# Side-chain replacements in a nanobody against a secretion sorting domain

A phenylalanine on a β-strand marked the modelled binding site, with a loop bearing leucine and isoleucine nearby and a lysine on another strand. The target was a secretion system C-terminal sorting domain-containing protein from the Bacteroidota/Chlorobiota group, possibly one domain of a longer chain. The binder was a nanobody of 117 residues.

Target sequence: MIRLLIFVLFFISNSVFSQESEDKTSFELYPNPASEYINLKFSTNLSLDNHKISIHSLIGNQINFNKENLSDSEIRIYLDEFNNGYYFLIIDNLLLDKRKIIKFSKN

Starting nanobody: QWQLVESGGGLVQAGGSLRLSCTASGFLADANVVGWYRQTAGNEREWVAFIESGGSTNYADSVKGRFTISRDNAKNTVYLQMNSLKPEDTAVYYCAARDLWRLRASWGQGTPVTVSS

Predicted structure:
């Protein structure tokens, strides 16, 4: 009488993580869709001096915006001069030469 | 920069279908966004549909459920399947591609679509 030993096929998706080439800062953008503003929240208390933020319309125009710091890890960007539609928020990490692109919409 | 060429426009009766194609001389897989826009006389271009590099698709409310955007990377082509066409869909349709790494947009010359009642 042979008992079937169930081996879960091992998880080959590598328990070794390389983090040397990755920007470890994550960003949350909310609300999305937005009306009056978006908030951009960082996962760590990073100085914004190391990140450059820009916003581009779906058509291609760079859009100027007003902002305020809500905390050391969160900024608010005001959308009162934005038309309704889709936008791309672009975050450049100037130390790592890395870019993140976040889509949002204004209703 | 890319050259984008639209095709597939024409005259169709209301309720009919057309399939637009946008073929690029450059490679569209690097474009962050490829999409379709339309323009009626005296109005600004309006967004219709776009597909992101990750495959996510987005549609304007006026076309949702009727139009489908898709991409064939092997042919370097983006399609717009337009079903249940209405006279209000009459416009010149433009393809555009966005390179958010170089902050550039490339536009096709447009393909006219006329939907008759």
């Amino acid at each position: 009488m042979i008992r079937l030993l169930i081996f879960v096929l091992f998880f080959i998706s590598n328990s070794v993580f390389s983090q040397e080439s990755e920007d470890k800062t994550s960003f949350e953008l909310y609300p999305n869709p937005a009306s009056e503003y978006i908030n951009l929240k960082f996962s760590t208390n990073l100085s914004l001096d190391n990140h450059k933020i820009s916003i581009h319309s779906l058509i291609g125009n760079q859009i100027n915006f007003n902002k305020e710091n809500l905390s050391d890890s969160e900024i608010r960007i005001y959308l009162d001069e934005f038309n309704n539609g889709y936008y791309f928020l672009i975050i450049d990490n100037l130390l790592l030469d890395k870019r993140k692109i976040i889509k949002f919409s204004k209703n | 920069q890319w050259q984008l060429v639209e095709s597939g426009g024409g005259l169709v009766q209301a309720g009919g279908s057309l399939r637009l194609s946008c073929t690029a001389s450059g490679f569209l897989a690097d474009a962050n966004v490829v999409g379709w826009y339309r323009q009626t006389a005296g109005n600004e271009r309006e967004w219709v549909a776009f597909i992101e590099s990750g495959g996510s698709t987005n549609y304007a409310d006026s076309v949702k459920g009727r139009f489908t955007i898709s991409r064939d990377n092997a042919k370097n082509t983006v399609y717009l399947q337009m079903n249940s066409l209405k006279p209000e869909d009459t416009a010149v349709y433009y393809c555009a591609a966005r390179d958010l790494w170089r902050l550039r947009a490339s536009w096709g010359q447009g393909t006219p679509v006329t939907v008759s009642s």

Every structure and outcome here is a computed prediction, with no binding experiment to back it. Residues are numbered sequentially along each chain, not by an antibody convention. All replacements were in the nanobody, and each mutant was compared with the working design, the best one up to that point.

At the start, the nanobody used its framework as well as its three binding loops, CDR1, CDR2 and CDR3. Framework Tyr37 lay against the target's Leu58 and Ile59, and framework Trp47 against the target's Leu58 and Tyr86.

## Phe50→Leu, Trp101→Asp, Leu103→Gly

The first mutant combined Phe50→Leu in CDR2 with Trp101→Asp and Leu103→Gly in CDR3, and it ranked worse. Phe50 had rested on the target's Leu58, Tyr86 and Lys103, Trp101 on its Arg99 and Ile101, and Leu103 on its His56. The mutant could not be placed reliably. Each replacement removed nonpolar surface, a plausible shared cause.

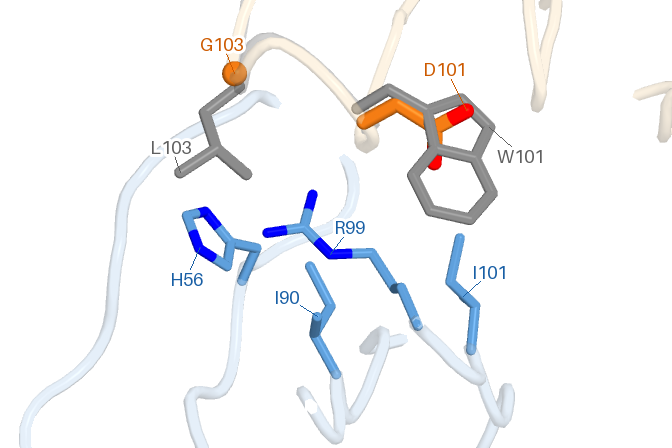
Trp101→Asp and Leu103→Gly overlaid on the earlier pose, with old side chains gray, new ones orange, and target residues His56, Ile90, Arg99 and Ile101 blue. Only one of the repeated predictions is pictured each time, with dashes for its possible hydrogen bonds; the discussion ignores those that don't recur across predictions.

## Phe50→Gly, Ser56→Phe, Arg98→Ser, Leu100→Ile

With Phe50→Gly, Ser56→Phe, Arg98→Ser and Leu100→Ile, the nanobody ranked worse. In CDR3, Arg98 had hydrogen-bonded to the backbone of target Ser57 and Leu58, while Leu100 had covered target Phe88 and Ile101. Ser56 in CDR2 had only grazed target Lys103. No dependable complex emerged, though losing the Phe50 ring would be expected to leave a gap.

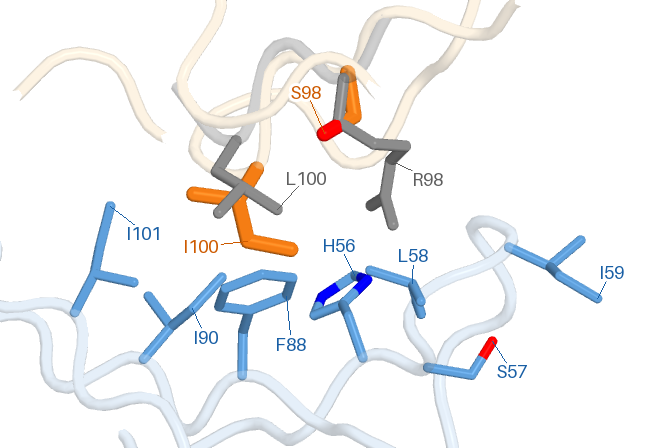
Leu100→Ile and Arg98→Ser superimposed on the earlier pose, near target Ser57, Leu58, Phe88 and Ile101.

## Asn32→Asp, Phe50→His, Arg98→Lys, Leu103→Phe

Asn32→Asp, Phe50→His, Arg98→Lys and Leu103→Phe together ranked worse, with an uncertain binding position. Asn32 in CDR1 had made no lasting contact, but the others had all touched the target. Similar-looking residues can differ in ways that may matter here: histidine is more polar than phenylalanine, and lysine offers fewer hydrogen-bond donors than arginine.

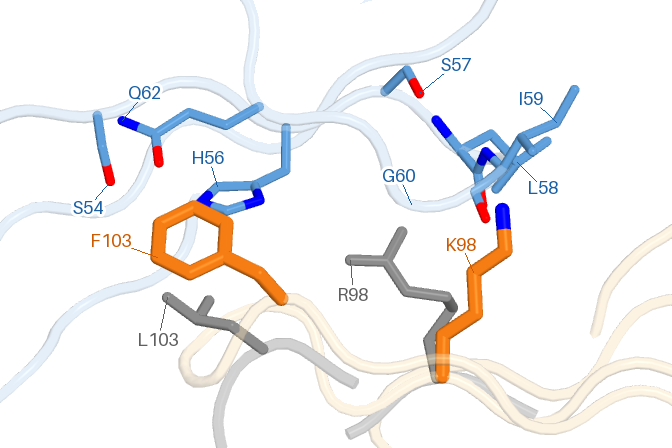
Leu103→Phe and Arg98→Lys overlaid on the earlier pose, beside target His56, Ser57 and Leu58.

## Phe50→Leu

On its own, Phe50→Leu ranked worse. The ring had spanned the target's Leu58, Tyr86 and Lys103, and the leucine version found no convincing fit. Since leucine is also hydrophobic, the position probably needed the breadth and flat face of an aromatic ring.

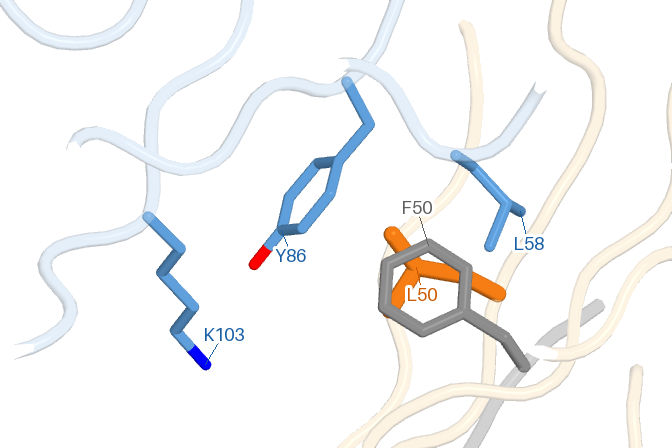
Phe50→Leu with target Leu58, Tyr86 and Lys103.

## Val33→Trp, Asn58→Leu, Leu103→Gln

The mutant carrying Val33→Trp, Asn58→Leu and Leu103→Gln ranked worse. Val33 in CDR1 had sat against target Phe88, and Asn58 in CDR2 had hydrogen-bonded to target Lys103. The new contacts could not be established. Tryptophan may have been too bulky, leucine lacks a polar group, and glutamine would put a polar tip where leucine had met target His56.

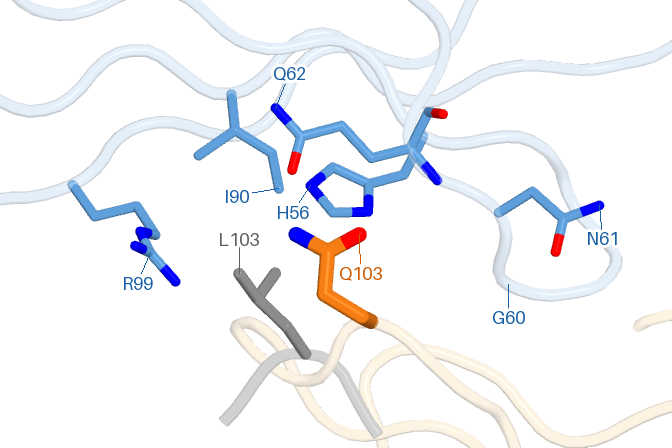
Leu103→Gln mapped onto the earlier pose, among target His56, Gly60, Ile90 and Arg99.

## Ala29→Ser

Ala29→Ser in CDR1 ranked about the same. Neither the alanine nor the serine, which adds only a hydroxyl, stayed in touch with the target. The replacement was not kept.

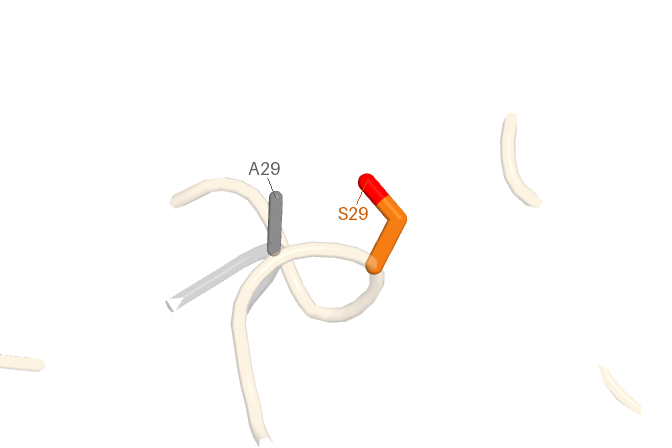
Ala29→Ser, with no target residue near enough to draw.

## Val33→Ile, Asn58→Glu, Arg98→Lys, Leu100→Lys

Combining Val33→Ile, Asn58→Glu, Arg98→Lys and Leu100→Lys gave a mutant that ranked worse. Both Val33 and Leu100 had leaned on target Phe88, and the altered nanobody had no trustworthy placement. A lysine at position 100 would bring charge to a nonpolar patch, which is usually costly, but any of the replacements could have contributed.

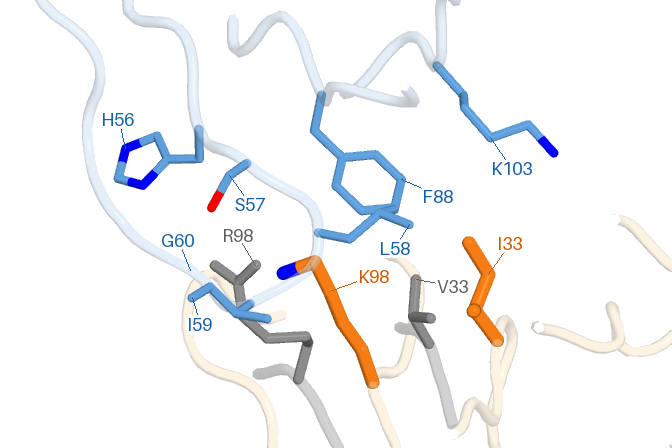
Arg98→Lys and Val33→Ile near target Ser57, Leu58 and Phe88.

## Asn32→Val

The single replacement Asn32→Val ranked worse and left the complex poorly defined. This CDR1 asparagine had no regular partner on the target, so the contacts do not explain the result. The starting nanobody was still the working design.

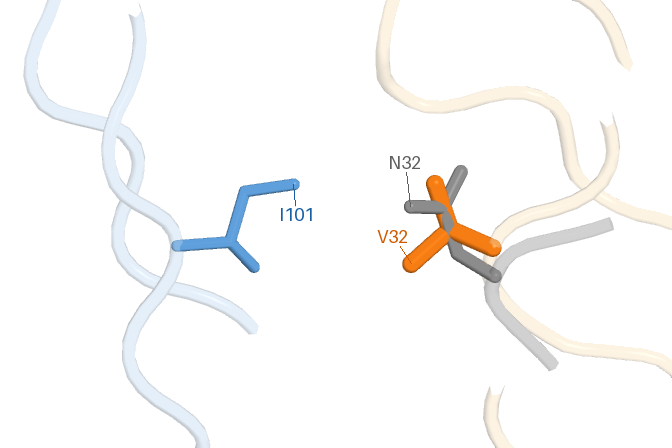
Asn32→Val beside target Ile101.

## Ser56→Asp, Thr57→Ala, Arg98→Leu, Ala105→Val

Ser56→Asp and Thr57→Ala in CDR2, joined by Arg98→Leu and Ala105→Val in CDR3, ranked better. Where Arg98 had bonded to the target's backbone, Leu98 settled against its Gly60 and Phe88. Val105 reached target Ile59, which alanine had not, and framework Trp107 came to rest there too. Positions 56 and 57 made no persistent contact.

The gain probably came from covering nonpolar target surface with nonpolar side chains, although this mutant isolated no replacement. All four entered the working design.

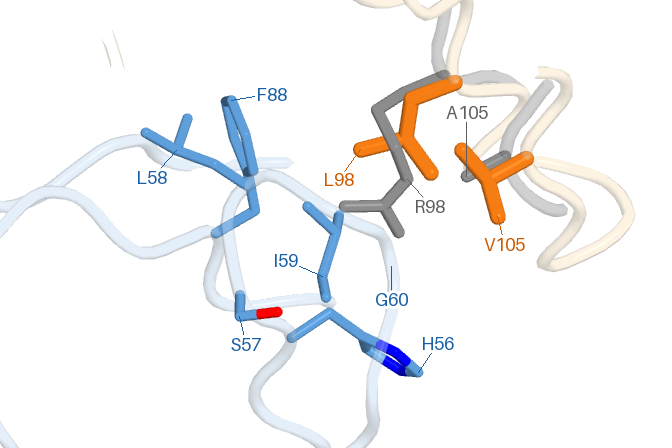
Arg98→Leu and Ala105→Val with target Leu58, Ile59, Gly60 and Phe88.

## Phe50→Ser, Leu98→Tyr, Leu100→Tyr, Leu103→His

After Phe50→Ser, Leu98→Tyr, Leu100→Tyr and Leu103→His, the nanobody ranked far worse and could not be positioned with confidence. The leucines had collectively touched the target's His56, Gly60, Phe88 and Ile101. Rigid, more polar rings may have fitted that surface poorly, while serine removed the ring that Phe50→Leu had already suggested was important.

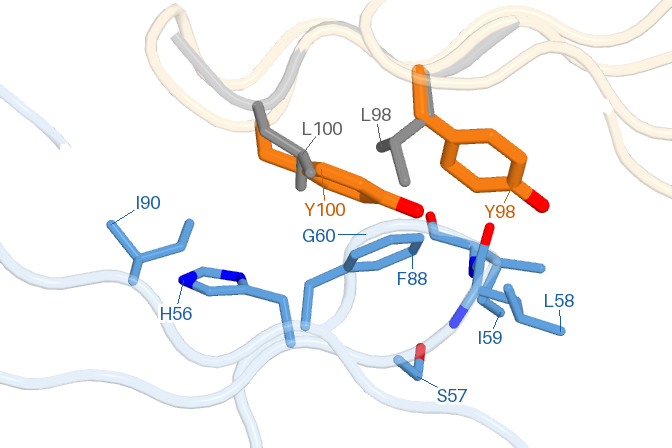
Leu100→Tyr and Leu98→Tyr superimposed on the earlier pose, near target Gly60, Phe88 and Ile90.

## Asn32→Thr, Gly54→Ser, Leu103→Ile

The mutant with Asn32→Thr, Gly54→Ser and Leu103→Ile ranked better and became the working design. Locally, little changed: Thr32 brushed target Ile101 as asparagine had, Ser54 in CDR2 had no lasting partner, and Ile103 kept the contact with target His56.

Elsewhere, the nanobody's Asn58 gained a hydrogen bond to target Tyr86, while its Tyr37 lost one to the backbone of target Leu58. This suggests a small shift in how the nanobody sat, which cannot be traced to one replacement.

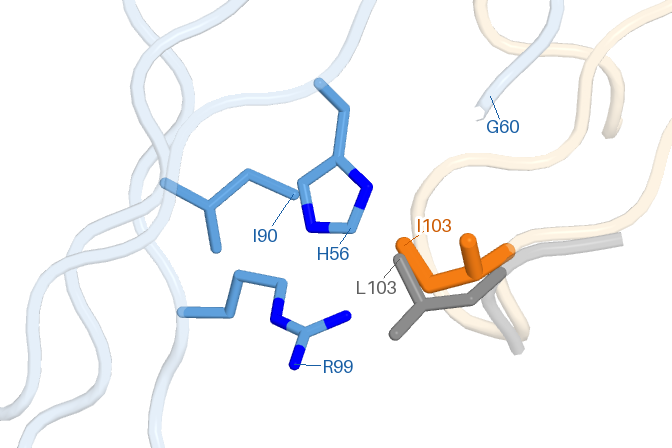
Leu103→Ile among target His56, Gly60, Ile90 and Arg99.

## Thr32→Asp, Ile103→Leu, Val105→Tyr

Thr32→Asp, Ile103→Leu and Val105→Tyr ranked far worse as a set. Asp32 gave up the faint touch on target Ile101, but Leu103 met target Arg99 as well as His56, and Tyr105 lay across target Ile59 and Gly60. The nanobody's Tyr37 also regained its hydrogen bond.

Meanwhile, Leu98 lost contact with target Leu58 and Gly60, and Leu100 with target Ile90. The new residues may have gained their contacts by displacing the neighbouring leucines, a reason to inspect the whole interface after a change.

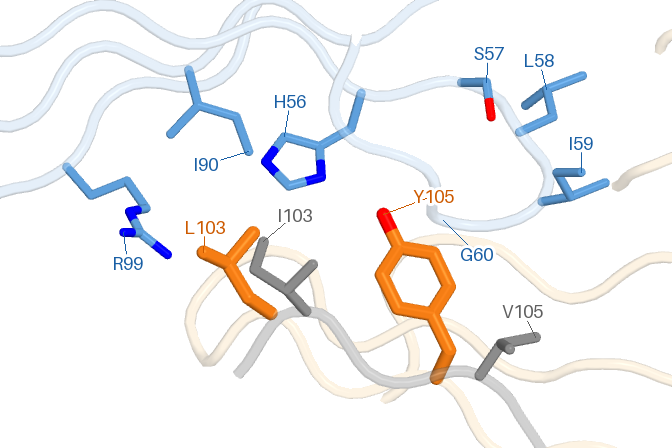
Ile103→Leu and Val105→Tyr with target His56, Ile59, Gly60 and Arg99.

## Leu98→Arg

Leu98→Arg, a return to the starting residue, ranked far worse. Leucine had nestled among the target's Leu58, Gly60 and Phe88, whereas arginine yielded no reliable complex. This lone change showed that the working design depended on Leu98, probably because a long, charged side chain is hard to bury in such nonpolar surroundings.

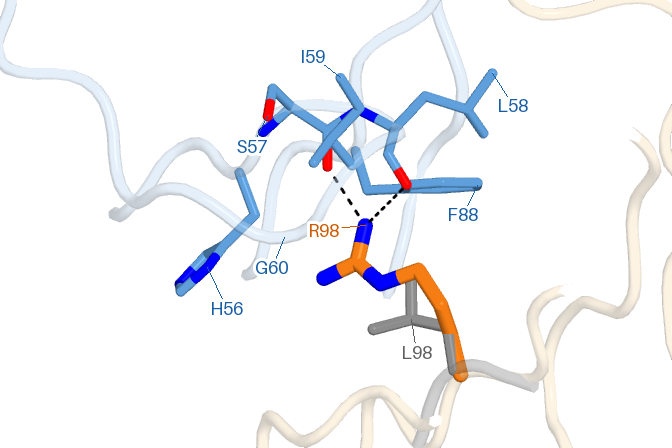
Leu98→Arg near target Leu58, Gly60 and Phe88.

## Val33→Tyr, Glu52→Asp, Ile103→Val, Val105→Asn

Introducing Val33→Tyr, Glu52→Asp, Ile103→Val and Val105→Asn made the nanobody rank far worse, with its orientation unresolved. Glu52 in CDR2 had formed a salt bridge with target Lys103, which the shorter aspartate might struggle to reach. Extra bulk by target Phe88, less by His56 and a polar group by Ile59 were other possible costs.

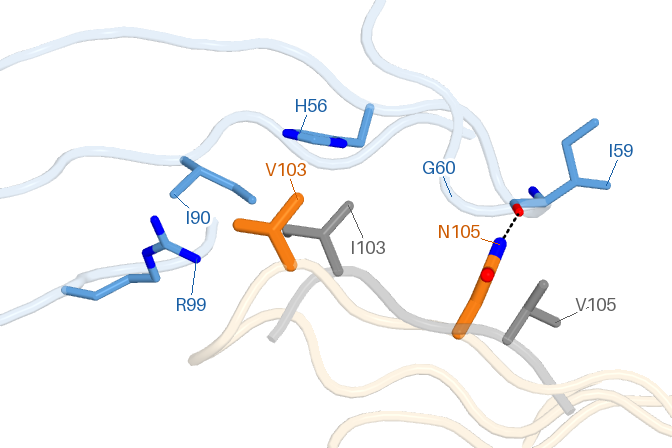
Ile103→Val and Val105→Asn beside target His56, Ile59 and Ile90.

## Ala29→Ser

Ala29→Ser, now made in the updated working design, ranked better and was carried forward. Position 29 again stayed clear of the target, and the nanobody's Leu100 lost its contact with target Ile90, so the contacts offer no explanation. The same replacement had been neutral earlier, suggesting that its effect depended on the rest of the sequence.

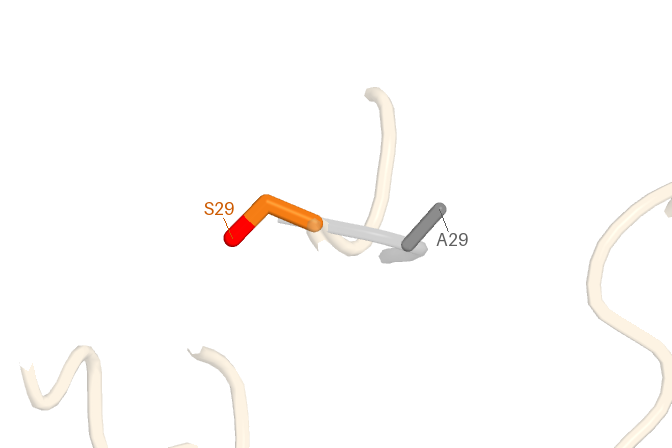
Ala29→Ser, with no target residue within drawing range.

## Glu52→Arg, Asp56→Leu, Leu100→Ile, Ile103→Tyr

With Glu52→Arg, Asp56→Leu, Leu100→Ile and Ile103→Tyr, the mutant ranked far worse and lacked a credible fit. In the working design, Glu52 and Asp56 both formed salt bridges with target Lys103. Removing those acids and adding a positive charge probably turned attraction into repulsion. The CDR3 replacements may also have disturbed the fit of position 100 on target Phe88 and Ile101, and of position 103 on target His56, Gly60 and Ile90.

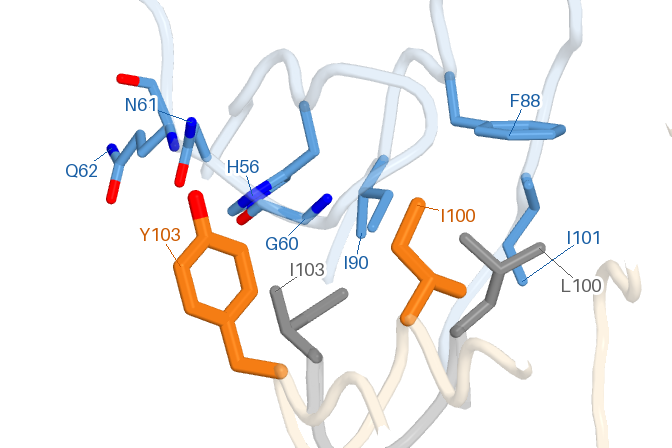
Leu100→Ile and Ile103→Tyr overlaid on the earlier pose, with target His56, Phe88, Ile90 and Ile101.

## Val33→Leu, Trp101→Arg, Arg102→Gly

The combination of Val33→Leu, Trp101→Arg and Arg102→Gly ranked far worse. Trp101 had lain along target Arg99 and hydrogen-bonded to it through the backbone, so an arginine there would bring like charges together. Leucine may have crowded target Phe88, and although Arg102 had no stable contact, glycine could have loosened CDR3. These remain guesses, as no clear complex was predicted.

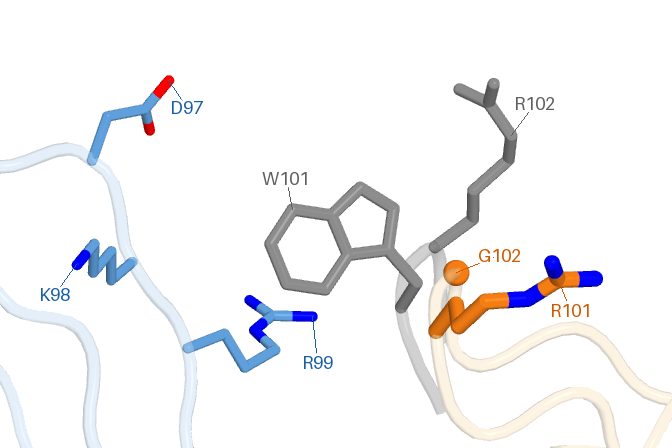
Trp101→Arg and Arg102→Gly near target Asp97, Lys98 and Arg99.

## Glu52→Tyr, Trp101→Phe, Val105→Ala

Glu52→Tyr, Trp101→Phe and Val105→Ala produced a mutant that ranked far worse. Tyr52 touched target Phe88 and Lys103 but could not replace the salt bridge. Asp56 also lost its bridge to that lysine, and Asn58 its hydrogen bond to target Tyr86. Phe101 kept the backbone bond to target Arg99 without lying against it, while Ala105 still met target Ile59. The weakened polar network of CDR2 was a likely contributor.

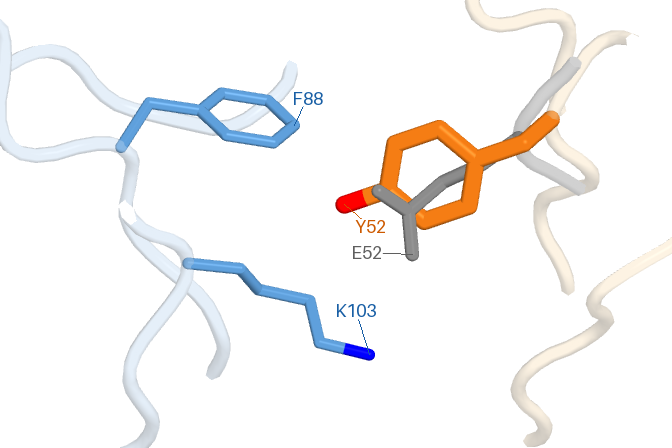
Glu52→Tyr with target Phe88 and Lys103.

## Asn58→Asp, Arg102→Gln, Ile103→Phe

A mutant bearing Asn58→Asp, Arg102→Gln and Ile103→Phe ranked far worse. Asp58 still touched target Tyr86, but exchanged asparagine's hydrogen bonds to target Tyr86 and Lys103 for a salt bridge and close contact with the lysine. Gln102 stayed out of contact, and Phe103 met the same target residues as isoleucine had. The contacts hardly account for so large a drop, though three clustered acids or an oversized ring might have been unfavourable.

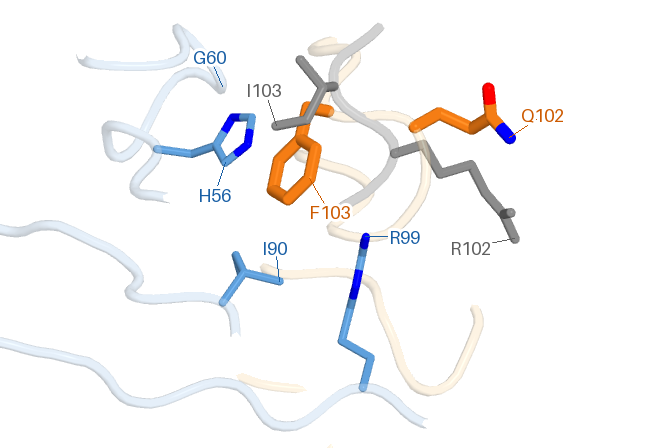
Ile103→Phe and Arg102→Gln with target His56, Gly60, Ile90 and Arg99.

## The resulting nanobody

The best design overall was the one obtained when Ala29→Ser was tried a second time. It also carried Asn32→Thr, Gly54→Ser, Ser56→Asp, Thr57→Ala, Arg98→Leu, Leu103→Ile and Ala105→Val. It ranked far better than the start, and its interface was predicted with confidence.

Final sequence: QWQLVESGGGLVQAGGSLRLSCTASGFLSDATVVGWYRQTAGNEREWVAFIESSGDANYADSVKGRFTISRDNAKNTVYLQMNSLKPEDTAVYYCAALDLWRIRVSWGQGTPVTVSS

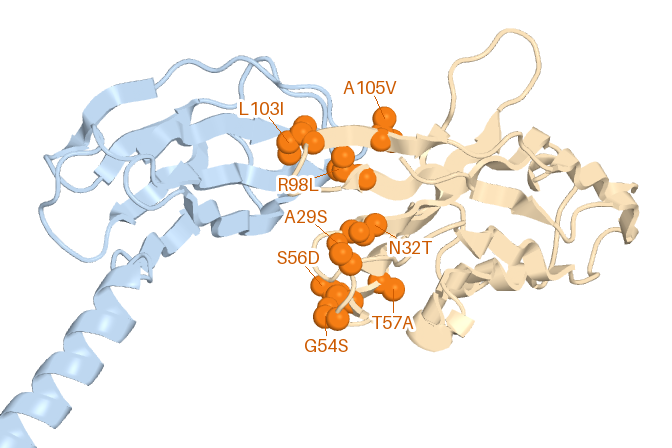
The whole final complex, with the target pale blue, the nanobody pale orange and side chains that differ from the start as orange spheres.

## What this target wants from a binder

The predictions favoured compact aliphatic side chains over the target's nonpolar surface. Val33, Leu98 and Leu100 surrounded target Phe88, Ile103 met target His56, Gly60 and Ile90, and Val105 touched target Ile59. Among these, only Leu98 was tested alone.

Aromatic rings were favoured where the nanobody already had them, most clearly Phe50 against target Leu58, Tyr86 and Lys103. Trp101 lay along target Arg99, while framework Tyr37, Trp47 and Trp107, never varied, covered the target's Leu58–Ile59 loop. Around target Lys103, the preferred arrangement paired the acids Glu52 and Asp56 with a neutral Asn58 that also hydrogen-bonded to target Tyr86.

The clearest changes to avoid were arginine at nanobody position 98, loss of the ring at 50 and, for unexplained reasons, valine at 32. With less certainty, because they came in combinations, the predictions also disfavoured larger residues at 33, aromatic rings at 98, 100, 103 or 105, charges at 100 or 101, and replacement of Glu52 or Asn58.